# Fitting a nanobody to an Mth938-like protein

How can a binder cover greasy side chains without stranding the charges beside them? This site on an Mth938-like domain-containing protein from Paracoccaceae mixes leucines and phenylalanines with arginines and glutamates, across helices, strands and loops. All structures and outcomes here are computed predictions, not measurements.

Target sequence: MSLLTEANFGASLPIDGYGPGFFRVAGEVHYGNLWLMADQKGDWGGLDDFAALEALSGQIDLLFVGTGPQLAHLPKPLVDALEARGIMCEPMATPTAARSYNVLLSEGRRVGCALLAMPEKV

Starting nanobody: QVQLQESGGGLVQAGGSLRLSCAASGRTDSIDLMGWYRQAPGKEREFVATILRSGFALYADSVKGRFTISRDNAKNTVYLQMNSLKPEDTAVYYCAALDEGLGDGGSLRLHYDYWGQGTQVTVSS

Predicted complex (target, then binder):
């Protein structure tokens, strides 16, 4: 199986790429932290922003949480709030979370992501 | 530079069980997602199950309650326990793995990085 460079996502929004402080989503640049689910996207306030992610209840089973350049622990309040709504959280480094979201999205799974943008400075 | 080796396939009667294994070898310390896919004759390859490094598992609707994916991170091995097998489960089963390493950035690699060669599962009625 070759690389998934021409996968058909239908109306769903894949992450095409990323760089310092931004993501490219379905050909459009998004600056700052991002949440994505199926055909919806929006700004995310980061690990303390529960409200943006609570609206995903009933729409996804799994949320990949991109924690920046390296894996970090998620705040317990965030995890508790999402699990109470039936959403399992999986923390990953942001690049890994974006790839994992795309792979499972392309397989028709009910997944979303919430990603901290990669830093401007390394 | 990672190789995936499936084993445990075979012939089984409907209602029976099989356990598939997939051992990853090579530079495996950055493997994150691992999963199983299957391809029946004349059909497209389809998702069966995936398991995250944390142990969280996702399943295709057609196998929920019958199949269980698990992994041993120390051995970089993933298992698929298949119970209550049906003739429609007949397929070649492929193991796949996602390496957490990325290229230079800009464009994402949107698919599993490594695939096994497959193991045949045949369920007779």
């Amino acid at each position: 199986m070759s690389l998934l460079t021409e996968a058909n996502f239908g109306a769903s929004l894949p992450i095409d790429g990323y760089g310092p402080g931004f993501f490219r989503v379905a050909g459009e640049v998004h600056y700052g932290n991002l949440w994505l689910m199926a055909d919806q996207k929006g700004d995310w306030g980061g690990l303390d922003d529960f409200a943006a992610l609570e609206a995903l209840s009933g729409q996804i089973d799994l949320l990949f949480v991109g924690t920046g350049p390296q894996l970090a622990h998620l705040p317990k309040p965030l995890v508790d709030a999402l699990e109470a709504r039936g959403i399992m959280c999986e923390p990953m480094a942001t690049p890994t979370a974006a790839r994992s979201y795309n792979v499972l999205l392309s397989e028709g799974r009910r997944v979303g992501c919430a990603l901290l943008a990669m830093p401007e400075k390394v | 530079q990672v190789q995936l080796q499936e084993s445990g396939g075979g012939l089984v009667q409907a209602g029976g069980s099989l356990r598939l294994s997939c051992a990853a070898s090579g530079r495996t310390d950055s493997i994150d997602l691992m999963g199983w896919y299957r391809q029946a004759p004349g059909k497209e390859r389809e998702f069966v199950a995936t398991i995250l490094r944390s142990g969280f598992a996702l399943y295709a609707d057609s196998v929920k309650g019958r199949f269980t994916i698990s992994r041993d991170n120390a051995k970089n091995t993933v298992y698929l326990q298949m119970n209550s097998l049906k003739p429609e489960d007949t397929a070649v089963y492929y193991c796949a793995a996602l390496d957490e390493g990325l290229g230079d950035g800009g464009s994402l690699r949107l698919h599993y990085d490594y695939w096994g060669q497959g193991t045949q599962v045949t369920v007779s009625s």

Numbering is sequential along each chain and follows no antibody scheme. Residues introduced by "target" belong to the target, and all others to the binder.

Initially, CDR2 covers target L62, F64 and M88, CDR1 and CDR3 meet the helix carrying target R99, and framework residues Y37 and F47 lean on target E107. This nanobody is the first running best.

## Design 1: Y112I

Problem: Y112 in CDR3 rests against target V103. How does isoleucine fare there?

Solution: The design ranks worse, so tyrosine stays. No reliable pose emerges, but the shorter, branched isoleucine may lack the reach this position needs.

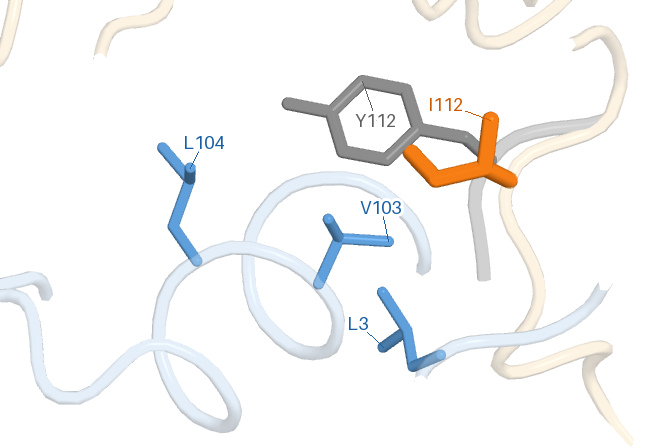
Y112I near target L3, V103 and L104, with the old side chain gray, the new one orange and target residues blue. The close-ups each come from a single predicted structure, whose polar contacts are dashed; some don't hold up in repeat predictions, and the text doesn't count them.

## Design 2: Y59I/L108H

Problem: Y59 in CDR2 grazes target R109. L108 in CDR3 nestles among target I15, D16, G17, Y18 and A98, pairing backbones with target D16. What follows from swapping both?

Solution: Predicted binding is weaker, and neither swap is kept. The binder cannot be placed with confidence. Polar histidine may suit leucine's largely nonpolar niche poorly, though Y59I could also contribute.

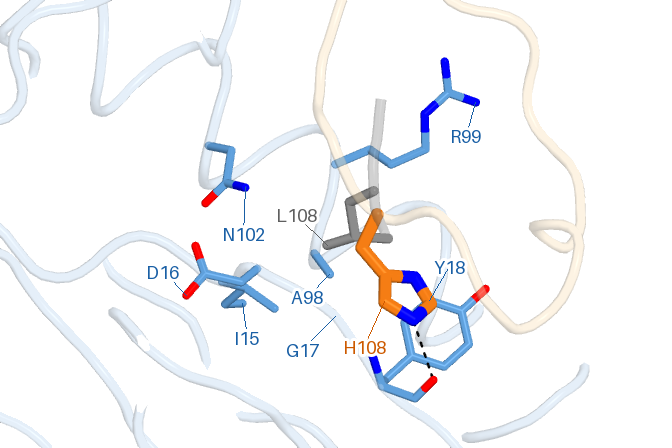
L108H among target I15, D16, G17, Y18 and A98.

## Design 3: H111T

Problem: H111 in CDR3 touches target L3. What does the smaller threonine do?

Solution: Predicted affinity increases, and H111T enters the running best. T111 makes a backbone hydrogen bond to target R99, which L108 now also touches. L98 loses contact with target S100, and E100 its backbone bond to target T96. A smaller side chain may let the loop settle more favorably.

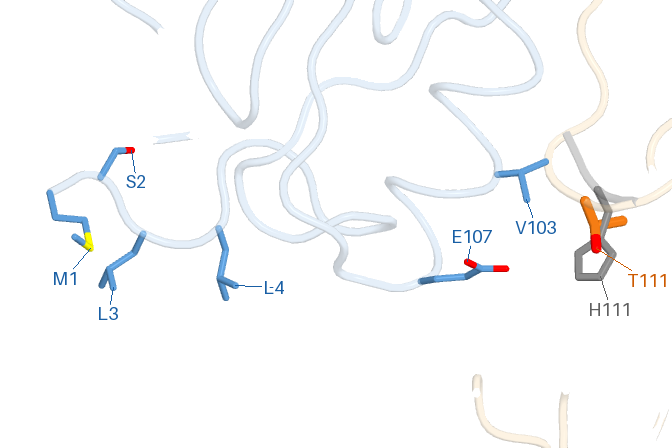
H111T near target L3, L4, V103 and E107.

## Design 4: G103V/L110P

Problem: In CDR3, G103 has no steady contact, while L110 lies against target F9 and N102. How do valine and proline compare?

Solution: This design ranks better, and both swaps carry forward. The binder's V103 meets target P95 and R99, while P110 touches target A7, F9, N102 and S106. L108 trades its backbone bond with target D16 for one to target N102, and G106 loses one with target Y18. Added packing and a stiffer loop plausibly outweigh the losses, but neither swap can be credited alone.

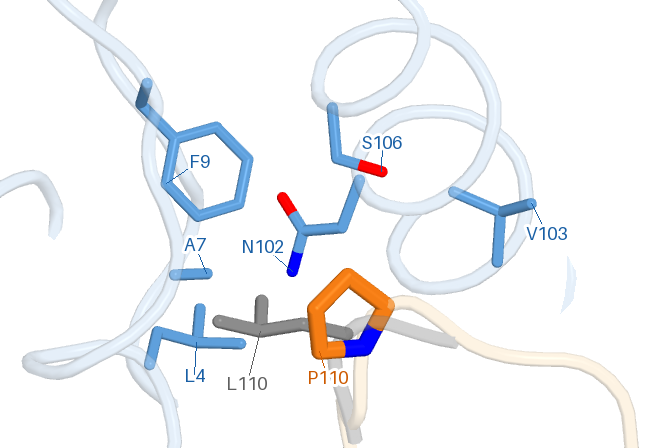
L110P beside target A7, F9, N102 and S106.

## Design 5: L33Y/P110W

Problem: L33 in CDR1 contacts target S100 and L104, and P110 sits against target A7, F9, N102 and S106. What happens with aromatics at both?

Solution: The modelled interaction gets much weaker, and the pair is dropped. There is no dependable pose to inspect, but either bulky ring could crowd the target helix.

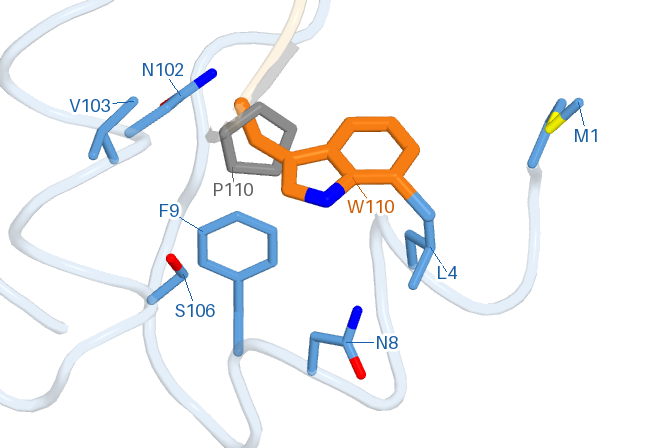
P110W near target L4, F9, N102 and S106.

## Design 6: L58P

Problem: L58 in CDR2 lightly brushes target L62, L104 and V111. How does proline perform?

Solution: It ranks worse, so leucine remains. P58 contacts target R109, but L33 loses contact with target L104. Proline restricts the backbone and lacks an amide hydrogen, which may disturb neighboring packing.

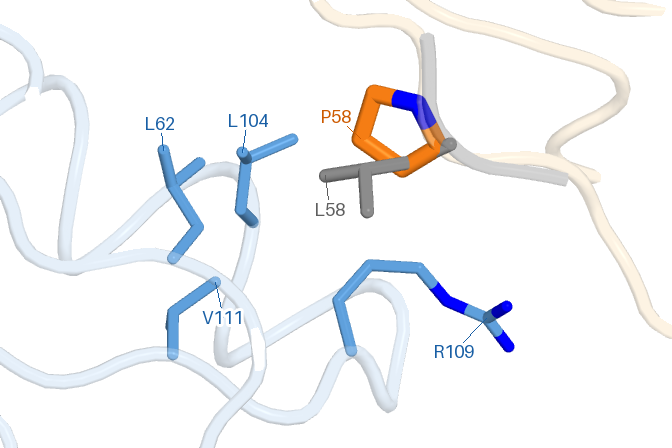
L58P with target L62, L104, R109 and V111.

## Design 7: L52R

Problem: L52 in CDR2 lies against target L62, F64 and E90. What is the effect of arginine?

Solution: Predicted affinity decreases sharply, and L52 stays. No trustworthy pose results. Burying a charge against two hydrophobic residues probably costs more than pairing with target E90 could repay.

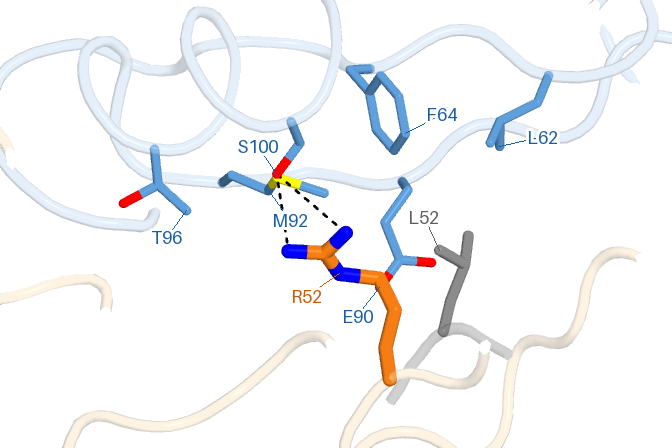
L52R beside target L62, F64, E90 and M92.

## Design 8: Y112E

Problem: Y112 still rests on target V103. What if it becomes glutamate?

Solution: The design ranks far worse and is set aside. Its placement is uncertain, but the acid may both sacrifice packing and repel nearby target E107.

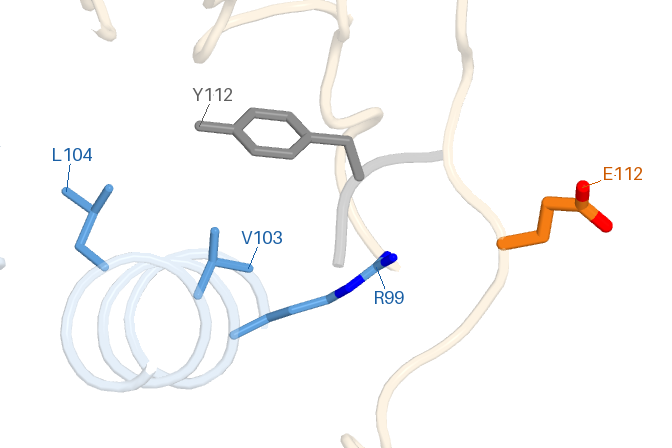
Y112E laid onto the earlier design's pose, with target R99, V103 and L104.

## Design 9: S54N

Problem: S54 in CDR2 hydrogen-bonds to target E90. How does asparagine compare?

Solution: The variant is predicted to bind more weakly, so serine is retained. N54 also hydrogen-bonds to target E90, leaving the difference unexplained by the contacts.

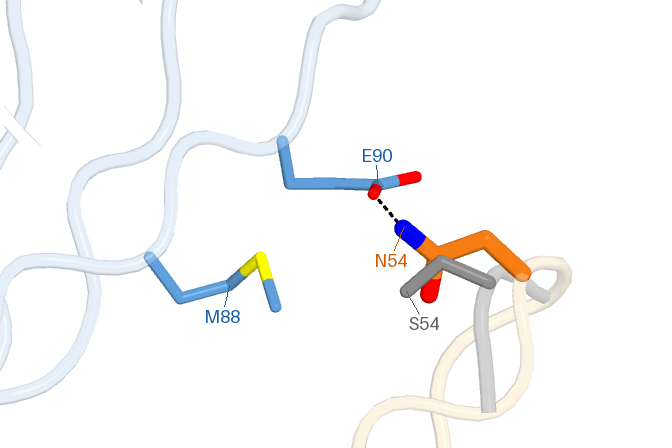
S54N with target M88 and E90.

## Design 10: L102F

Problem: L102 in CDR3 only skims target R99. What does phenylalanine change?

Solution: Predicted binding is about the same, and the running best keeps leucine. F102 likewise skims target R99. The binder's V103 loses contact with target P95, and the binder's R109 its backbone bond to target R99. Position 102 may be too peripheral for the ring to matter.

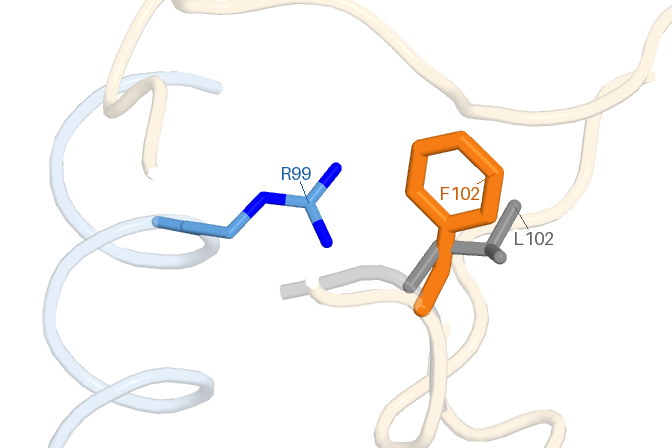
L102F beside target R99.

## Design 11: Y112R

Problem: With Y112 leaning on target V103, what happens when arginine takes its place?

Solution: The modelled interaction gets stronger, making this the running best. R112 keeps the contact with target V103 and adds a salt bridge to target E107, while L58 settles against target R109. Arginine's long stem probably stands in for the ring as its tip reaches the acid. That also fits the results for short isoleucine and negative glutamate.

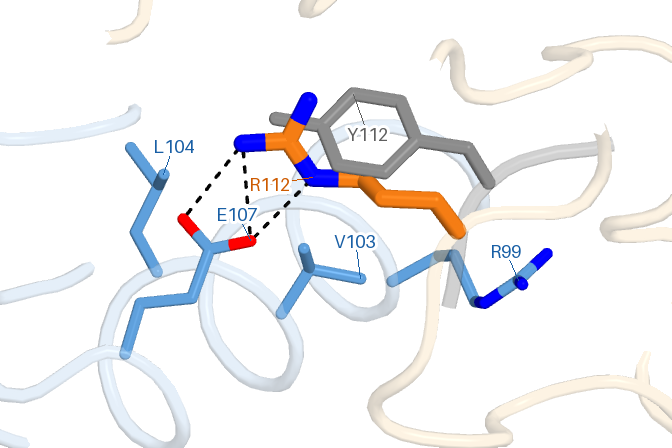
Y112R with target R99, V103, L104 and E107.

## Design 12: T111H/R112Y

Problem: T111 bonds through its backbone to target R99, and R112 engages target V103 and E107. How do the starting residues fare in the present loop?

Solution: They rank worse, so T111 and R112 stay. H111 keeps the backbone bond, which therefore does not require threonine. Y112 touches target V103 but makes no salt bridge. The binder's V103 also loses contact with target R99, and P110 its backbone bond to target S106. Design 11 suggests that the missing bridge matters, although histidine's share is unresolved.

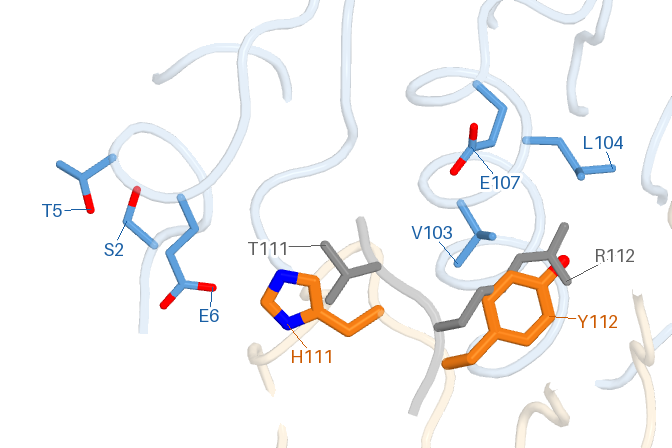
T111H/R112Y near target S2, T5, E6, V103 and E107.

## Design 13: T50L/S107T

Problem: T50 in CDR2 now just brushes target L104, and S107 in CDR3 grazes target R99. What comes of enlarging both?

Solution: Predicted binding is far weaker, and both swaps are discarded. No convincing pose is found. Leucine might crowd the interface, or branched threonine might strain the loop, but their effects cannot be separated.

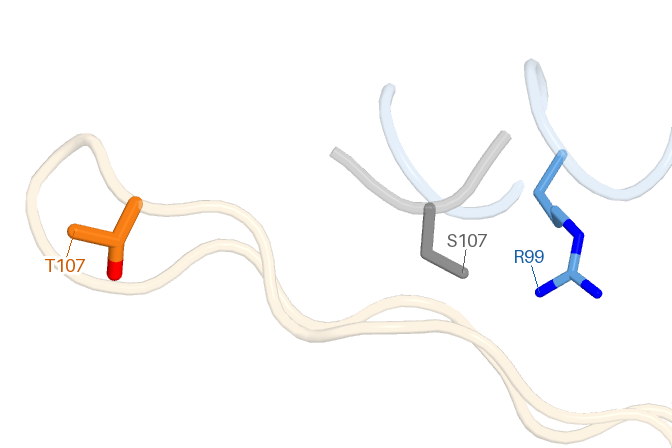
S107T laid onto the earlier design's pose, beside target R99.

## Design 14: G105P

Problem: G105 in CDR3 makes glancing contact with target Y18. What does proline do here?

Solution: This design ranks far worse, so glycine remains. The complex cannot be modelled confidently. The loop may need backbone angles that glycine allows and proline forbids.

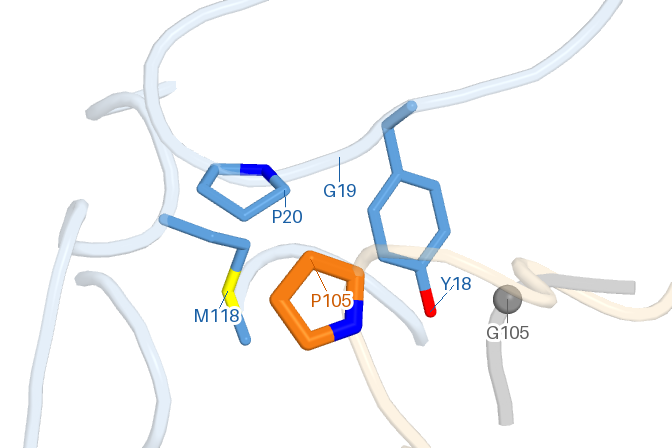
G105P laid onto the earlier design's pose, near target Y18, G19, P20 and M118.

## Design 15: D32V/S107N

Problem: D32 in CDR1 scarcely reaches target M92, and S107 grazes target R99. How do valine and asparagine fare?

Solution: The design is predicted to bind more tightly, and both swaps are kept. V32 rests on target M92 and T96, and N107 on target R99. S54 gains a backbone hydrogen bond to target E90, and E100 a hydrogen bond to target T96. Valine plausibly suits the methionine better than an acid does, though either swap could drive the gain.

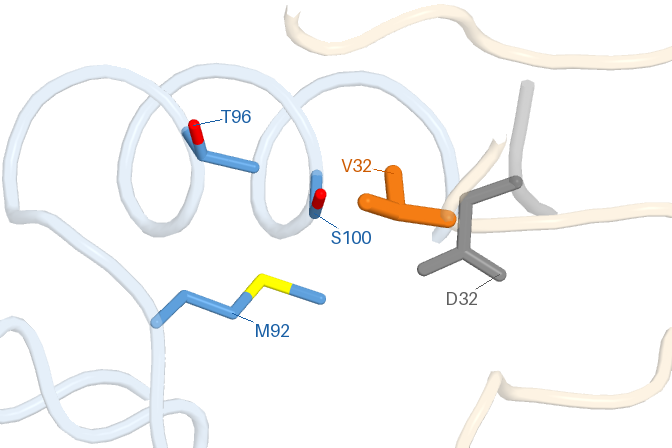
D32V with target M92, T96 and S100.

## The resulting nanobody

Design 15 is the overall best. It carries D32V/G103V/S107N/L110P/H111T/Y112R, ranks far better than the start and has a confidently predicted interface.

Final sequence: QVQLQESGGGLVQAGGSLRLSCAASGRTDSIVLMGWYRQAPGKEREFVATILRSGFALYADSVKGRFTISRDNAKNTVYLQMNSLKPEDTAVYYCAALDEGLVDGGNLRPTRDYWGQGTQVTVSS

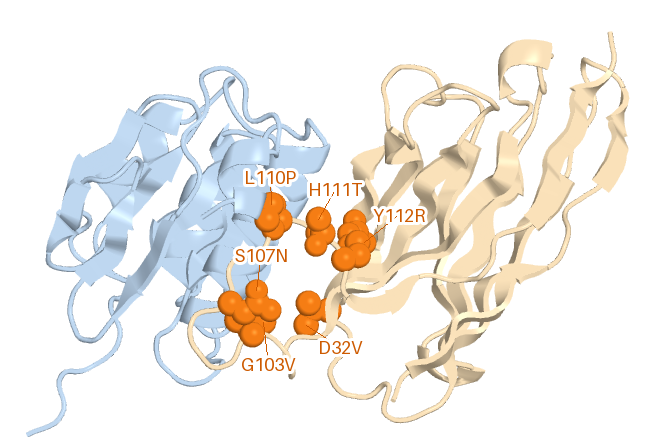
The final complex, with the target pale blue, the binder pale orange and side chains that differ from the start as orange spheres.

## What this target wants

The predictions favor nonpolar side chains over the target's hydrophobic patches: L52 and F56 across target L62, F64 and M88, L33 on target L104, and L108 beside target I15 and Y18. The binder's compact V32, V103 and P110 extend this packing, as does polar N107, although each arrived in a paired swap.

They also favor partners for the target's charges: small S54 for target E90, Y37 and long, positive R112 for target E107, and D113 plus the CDR3 backbone for target R99. Threonine is preferred to histidine at 111.

The models argue against arginine at 52, asparagine at 54, isoleucine or glutamate at 112, and proline at 58 or 105. Paired swaps cast less certain doubt on aromatics at 33 and 110, histidine at 108, isoleucine at 59, leucine at 50 and threonine at 107.